Antibody substitutions against bacterial ribonuclease P protein

A histidine at the end of a target helix lies against the starting antibody's second heavy-chain loop, in a site that also offers phenylalanines, lysines and arginines. The target is the protein component of bacterial ribonuclease P.

Target sequence: MKGFRLEKRRILGGRNEFNEIFNHGRRVSSKHFLLLTQKAEESKFAFTVSRKIGGAVRRNFAKRRLREILRLNQERLPEKIHIILQAKPGFERTNFELLSEEFVVLLKKIKPIN

Starting antibody Fv: VH: QVQLQESGPGLVKPSETLSLTCTVSGGSISDSVYSWGWIRQPPGKGLEWIGSITSSGRTNYNPSLKSRVTISVDTSKNQFSLKMNSMTAADTAVYYCARGTYDVPPDGSGAFAPLLDYWGQGTLVTVSS VL: QSALTQPPSVSGAPGQRVAISCTGSSANDWDDYAVHWYQQLPRTAPKLLIYGDNKRASGVPDRFSGSQSGTSASLVITGLQPEDEADYFCQSDEDSGTYPVFGTGTKVTVL

The two are predicted to dock like this:
Amino acid sequence: MKGFRLEKRRILGGRNEFNEIFNHGRRVSSKHFLLLTQKAEESKFAFTVSRKIGGAVRRNFAKRRLREILRLNQERLPEKIHIILQAKPGFERTNFELLSEEFVVLLKKIKPIN
Amino acid sequence: QVQLQESGPGLVKPSETLSLTCTVSGGSISDSVYSWGWIRQPPGKGLEWIGSITSSGRTNYNPSLKSRVTISVDTSKNQFSLKMNSMTAADTAVYYCARGTYDVPPDGSGAFAPLLDYWGQGTLVTVSS
Amino acid sequence: QSALTQPPSVSGAPGQRVAISCTGSSANDWDDYAVHWYQQLPRTAPKLLIYGDNKRASGVPDRFSGSQSGTSASLVITGLQPEDEADYFCQSDEDSGTYPVFGTGTKVTVL
Repeated sequence: MKGFRLEKRRILGGRNEFNEIFNHGRRVSSKHFLLLTQKAEESKFAFTVSRKIGGAVRRNFAKRRLREILRLNQERLPEKIHIILQAKPGFERTNFELLSEEFVVLLKKIKPIN
Repeated sequence: QVQLQESGPGLVKPSETLSLTCTVSGGSISDSVYSWGWIRQPPGKGLEWIGSITSSGRTNYNPSLKSRVTISVDTSKNQFSLKMNSMTAADTAVYYCARGTYDVPPDGSGAFAPLLDYWGQGTLVTVSS
Repeated sequence: QSALTQPPSVSGAPGQRVAISCTGSSANDWDDYAVHWYQQLPRTAPKLLIYGDNKRASGVPDRFSGSQSGTSASLVITGLQPEDEADYFCQSDEDSGTYPVFGTGTKVTVL
């Protein structure tokens, strides 16, 4: 477990970091994911959930699944990158294995050079 | 307080290029939290987003206008500009510049639609022979 | 690119309640993004009124409120005042939050 856990210092925070990525980052999407990326000096991540996924329990569940999916695929990520990963509506009702496969396909849309 | 002011010619001939500039005061166009947009409104009609630019030069354009629109930024003058080619009478409108941002909490659980919190007063552009 | 649908006009007497609907794509019950509202007084630029569905911009009176349910959003004005006579536009986004998309606009008339 320890080698796959996301360190707290690798978590994006603050309105300014989010707006930077929303304004300047690249967007790619699939049925259940929105992925925003921006070249950076270090790797940092944020996990968001569509407000249309109702209820705090469902949103927290979706966030945990997002973190797990990213954690299992850390080796497929570009280095020195800021990433916002959002769960879109329907994510909370979709099988984890299917979401994981969808995410791997989504990552192929990210250009190797940031 | 941030203020935006449009400038440019009020009359453009058909087939010519519209060129407008928005001057930002009371704040910096280089602040990465914001984007800088152009919106138009034909007389008596609704609002149409044209496009936006960030201080790094990244643009987003309305797909229906993209082929004839160029937005640029000059951070040293605290200005951004609109060029729209091949103007026709249908392009007669009040043109606004505006500042955009996202209301996004740190945990990302909020809304992601961009909002336009400050607008210029607008400038009427008439396309007439 | 689709516009958000609003009624062309609503009216009410001073002190009454009016509501303005804003409806997104009819093909989808799920909307990923919030709705913002702008007030445009006669011969002036639009001004941000409500953002994030229900948050009032600075200086906006409590009689203005916003909400979202299902495929639609609503702006409600209670205690209608003569100065509320204006055009009102909802705004959301297209292309996953990339750019704003405006509603068709609603003229509020105070009788």

All structures and binding outcomes here are computed from models, not measured. HC and LC mark the antibody's heavy and light chains, each numbered sequentially. The reference is the best design so far, initially the starting antibody.

1. LC S96, in CDR-L3, rests against target L34. What is the expected outcome of LC S96E? Prediction: improved binding, making this the reference. The glutamate forms a salt bridge with target K88, and its backbone hydrogen-bonds to target R27. Reaching a complementary charge probably explains the gain.

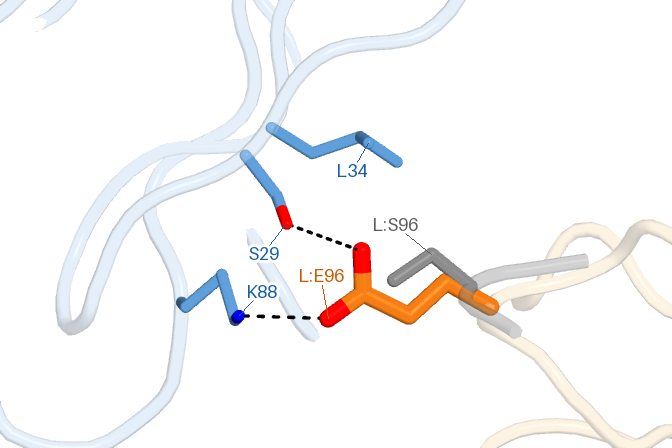
LC S96E near target S29, L34 and K88, with the old side chain gray, the new one orange and target residues blue. Each close-up shows one of several predicted models, with close polar atoms joined by dashes; a bond that most other predictions lack is treated as absent in the text.

2. HC S32 contacts target E20, N23 and H24, HC G110 grazes target R51 and Q86, and LC T98 hydrogen-bonds to target R27. Does HC S32N/G110Q with LC T98E improve on the reference? Prediction: no, binding declines. HC N32 still bonds to target E20 and LC E98 pairs with target R27, but HC Q110 only brushes target T48, and LC D53 loses its salt bridge to target R51. That loss may matter, though no single substitution can be blamed.

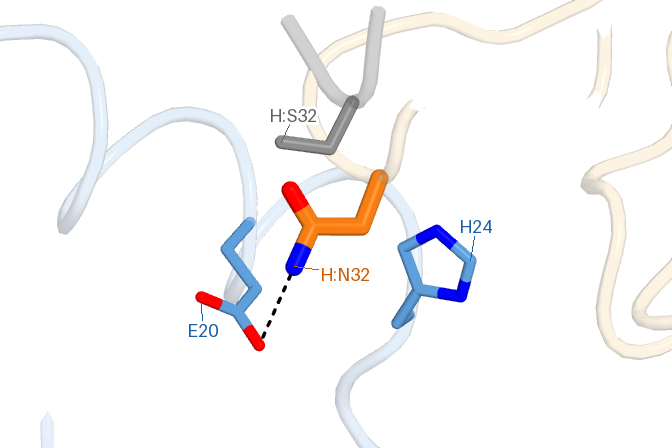
HC S32N near target E20 and H24.

3. In CDR-H3, HC V104 packs against target F18, and HC F112 against target F22 and T48. Is HC V104I/F112W tighter, looser or the same? Prediction: about the same. The isoleucine adds target F22, while the tryptophan also reaches target L34, L36, I84 and Q86. The broader packing brings no evident benefit.

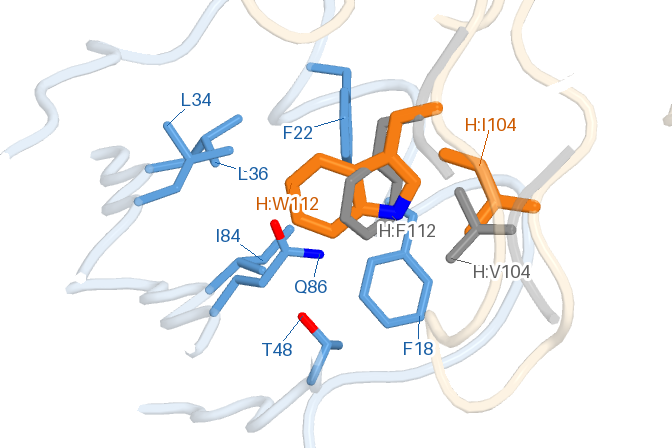
HC V104I/F112W among target F18, F22, L34, L36, T48, I84 and Q86.

4. LC Y33, in CDR-L1, lies against target K52. Would LC Y33L disrupt binding? Prediction: yes, binding weakens. Leucine finds no lasting contact, and heavy-chain contacts rearrange. Tyrosine's longer reach and polar tip may better suit this basic patch.

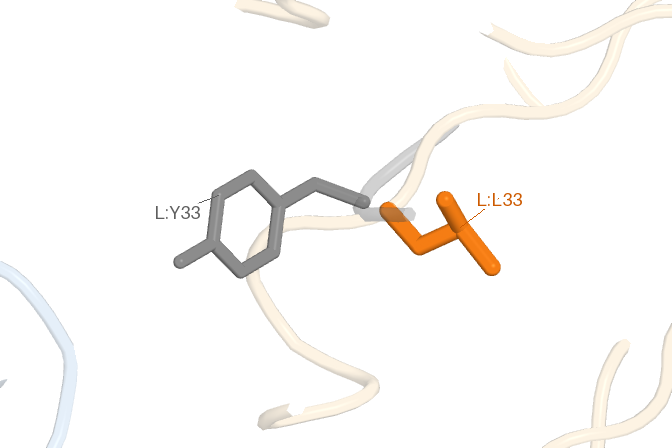
LC Y33L, with the old binder overlaid on the new pose.

5. HC S56, in CDR-H2, hydrogen-bonds to target H24. Is HC S56T an upgrade? Prediction: no, a sideways move. Threonine keeps the bond and adds packing against the histidine, so the shared hydroxyl seems sufficient.

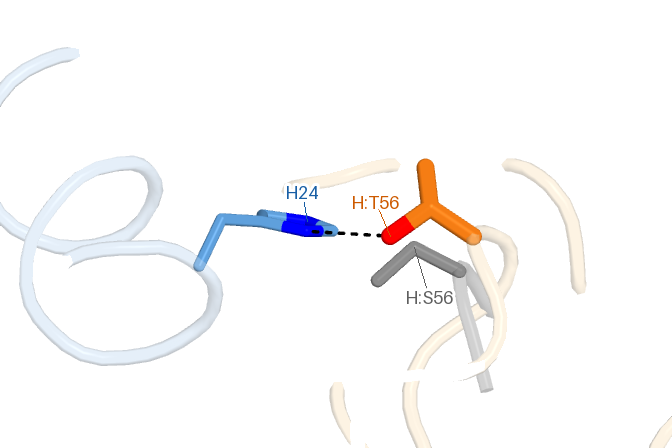
HC S56T beside target H24.

6. HC R58 leans on target H24 and hydrogen-bonds to the backbone of target H24 and G25. Is HC R58N likely to be harmful? Prediction: no, likely neutral. Asparagine retains the bond to the histidine's backbone, suggesting that a shorter, uncharged donor can serve.

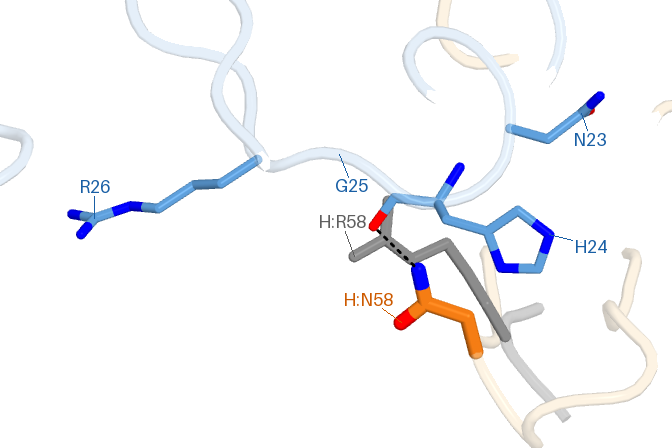
HC R58N near target N23, H24, G25 and R26.

7. HC S109 skims target V49, R51 and R59, LC Y33 touches target K52, and LC D53 pairs with target R51. What should we expect from HC S109Y with LC Y33Q/D53Q? Prediction: probably unchanged binding. The pose shifts. HC Y109 meets target F47, K63 and R67, LC Q33 hydrogen-bonds to target R51, and LC Q53 disengages. New salt bridges, LC D32 to target R59 and LC D93 to target R51, may offset those lost at LC positions 53 and 96.

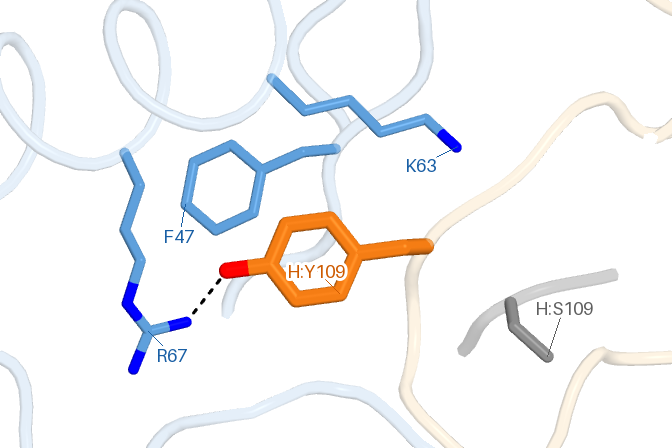
HC S109Y near target F47, K63 and R67, with the old binder overlaid on the new pose.

8. HC Y102, in CDR-H3, packs against target F22, hydrogen-bonds to target R27, and uses its backbone to bond with target R15 and N19. LC G97 lightly touches target R27. Does HC Y102D with LC G97A beat the reference? Prediction: no, binding declines sharply. The complex cannot be modelled reliably. Losing the aromatic ring is a plausible cause, but the alanine may contribute.

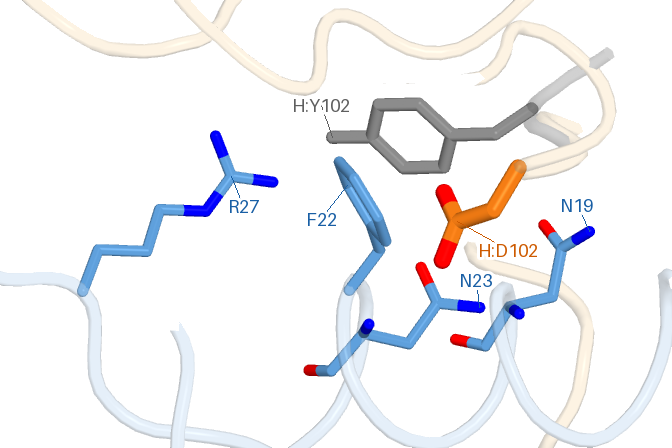
HC Y102D, overlaid on the reference pose, near target N19, F22, N23 and R27.

9. HC V104 touches target F18, and LC Y33 touches target K52. What is the verdict on HC V104A with LC Y33G? Prediction: looser. Alanine still meets target F18, but glycine holds nothing. The pose shifts, breaking the salt bridges to target R51 and K88. Removing the tyrosine may be partly responsible, as design 4 suggests.

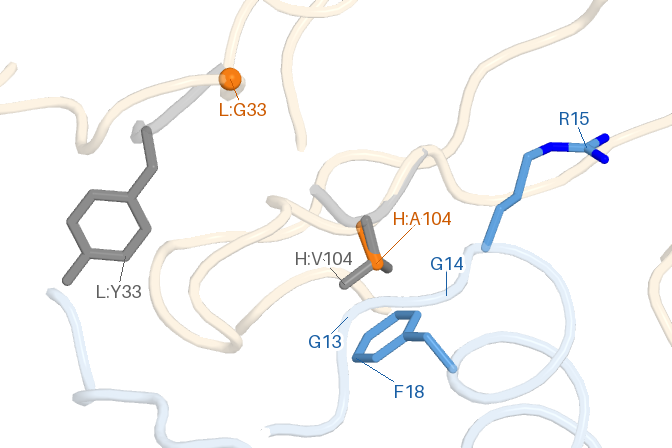
HC V104A and LC Y33G with target G13, G14, R15 and F18, the old binder overlaid on the new pose.

10. LC D53, in CDR-L2, forms a salt bridge with target R51. Would LC D53E disrupt binding? Prediction: no, binding looks undisturbed. The bridge survives, presumably because the flexible arginine accommodates either acid.

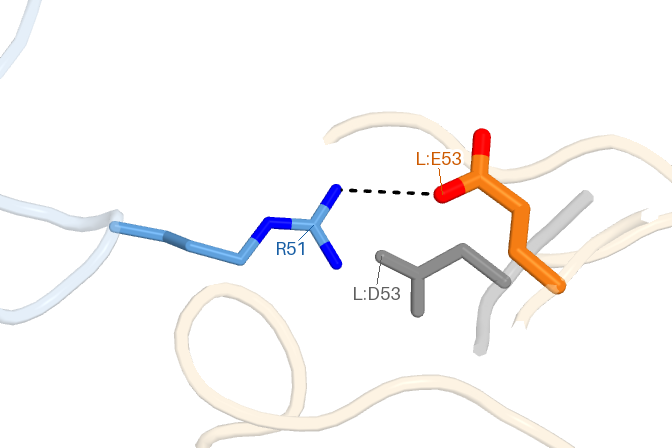
LC D53E beside target R51.

11. HC I29, in CDR-H1, has no stable target contact, HC V104 touches target F18, and HC G108 grazes target T48. Is HC I29V/V104I/G108L an upgrade? Prediction: yes, and it becomes the reference. HC V29 stays clear of the target, HC I104 keeps target F18, and HC L108 packs against target F18 and T48. Leucine's added nonpolar surface is a plausible explanation, although it is never tested alone.

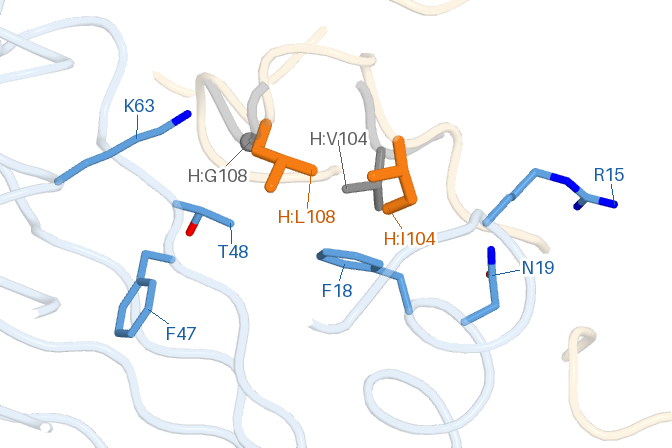
HC V104I/G108L among target R15, F18, N19, F47, T48 and K63.

12. LC G97, in CDR-L3, just brushes target R27. Is LC G97S likely to do harm? Prediction: yes, likely harmful. Serine gains no stable contact, neighboring LC E96 leaves target L34, and HC R58 loses a bond to the backbone of target N23. The loop may need glycine's small size or backbone freedom.

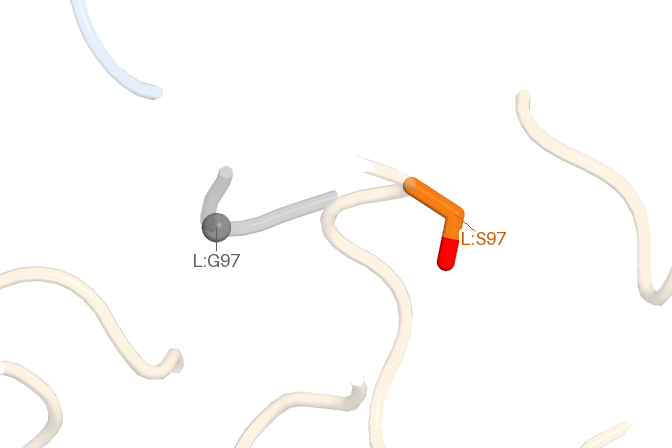
LC G97S, with the old binder overlaid on the new pose.

13. HC T54, in CDR-H2, packs against target N23 and H24, while HC T101, in CDR-H3, hydrogen-bonds to target N19. What is the expected outcome of HC T54V/T101V? Prediction: improved binding, giving a new reference. HC V54 keeps that packing, HC V101 only skims target R15 and N19, and HC S32 gains packing against target H24. Valine matches threonine's shape and may be less costly to bury, but the contacts do not clearly explain the gain.

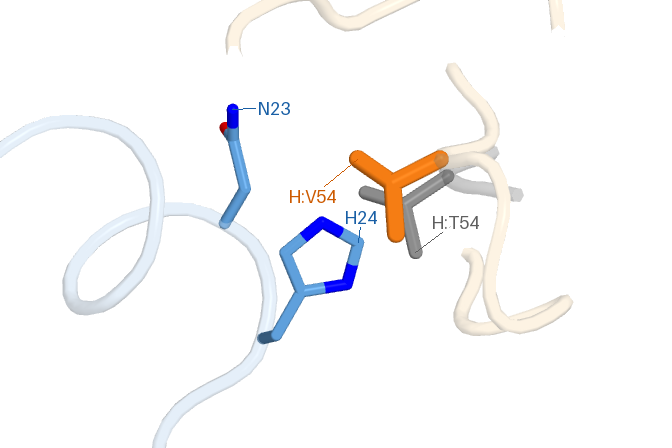
HC T54V beside target N23 and H24.

14. HC S32 contacts target E20, N23 and H24, and HC Y102 engages target N19, F22 and R27. Does HC S32G/Y102K improve on the reference? Prediction: no, binding falls steeply. No dependable pose emerges. As in design 8, a charge replaces the ring beside target F22, which casts suspicion on that position, though losing the serine's hydroxyl could also count.

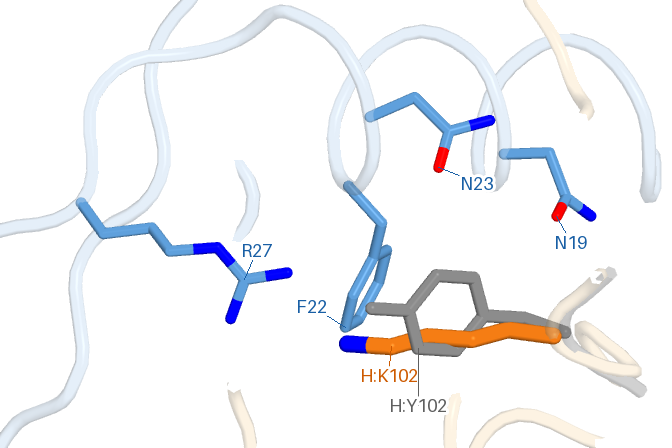
HC Y102K, overlaid on the reference pose, near target N19, F22, N23 and R27.

15. HC S56 bonds to target H24, and HC L108 packs against target F18. Is HC S56T/L108Y tighter, looser or the same? Prediction: looser. Threonine adds packing on target H24, and tyrosine keeps target F18 while bonding to the backbone of target G14, but LC T98 loses its packing on target R27. Since HC S56T was neutral on an earlier reference, the bulkier tyrosine is the likelier cause.

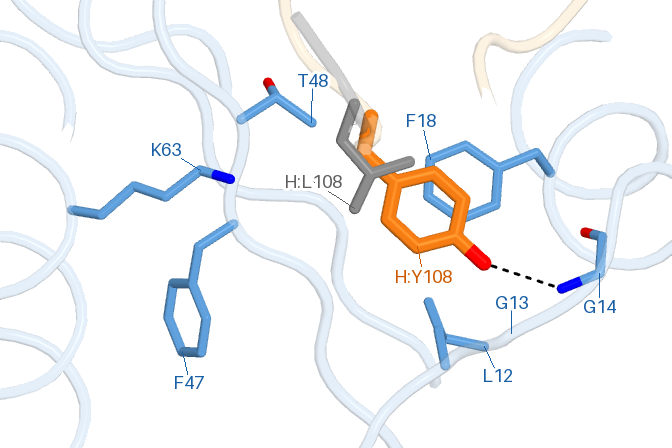
HC L108Y among target L12, G13, G14, F18, F47, T48 and K63.

Design 13 is the best overall, carrying LC S96E and HC I29V/T54V/T101V/V104I/G108L. It is predicted to bind far better than the starting antibody, with a moderately confident modelled interface.

Final sequence: VH: QVQLQESGPGLVKPSETLSLTCTVSGGSVSDSVYSWGWIRQPPGKGLEWIGSIVSSGRTNYNPSLKSRVTISVDTSKNQFSLKMNSMTAADTAVYYCARGVYDIPPDLSGAFAPLLDYWGQGTLVTVSS VL: QSALTQPPSVSGAPGQRVAISCTGSSANDWDDYAVHWYQQLPRTAPKLLIYGDNKRASGVPDRFSGSQSGTSASLVITGLQPEDEADYFCQSDEDEGTYPVFGTGTKVTVL

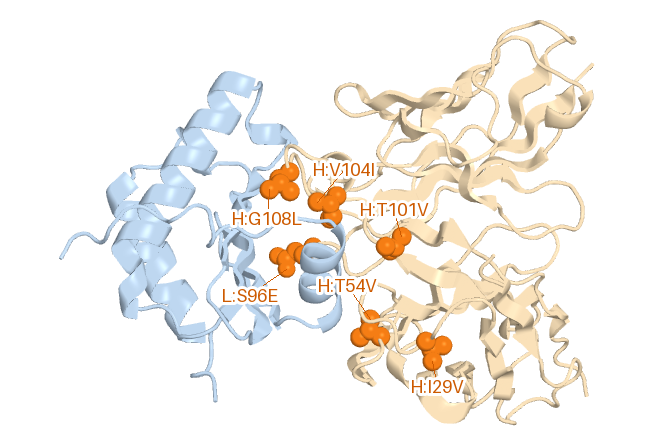
The final complex, with the target pale blue, the binder pale orange and side chains that differ from the start as orange spheres.

For this target, the predictions favor nonpolar cover over its helical phenylalanines: HC I104 and L108 on target F18, and HC Y102 and F112 on target F22. Around target N23 and H24, they favor serine at HC 32, valine at HC 54, a small hydroxyl at HC 56 and a hydrogen-bond donor at HC 58. The basic residues suit light-chain acids, with LC E96 facing target K88, LC D31 facing target K52, and either acid at LC 53 facing target R51.

The predictions argue against serine at LC 97 and leucine at LC 33. Less certainly, because other substitutions accompany them, they disfavor a charge at HC 102, tyrosine at HC 108 and glycine at LC 33. Extra contacts alone do not ensure better predicted binding.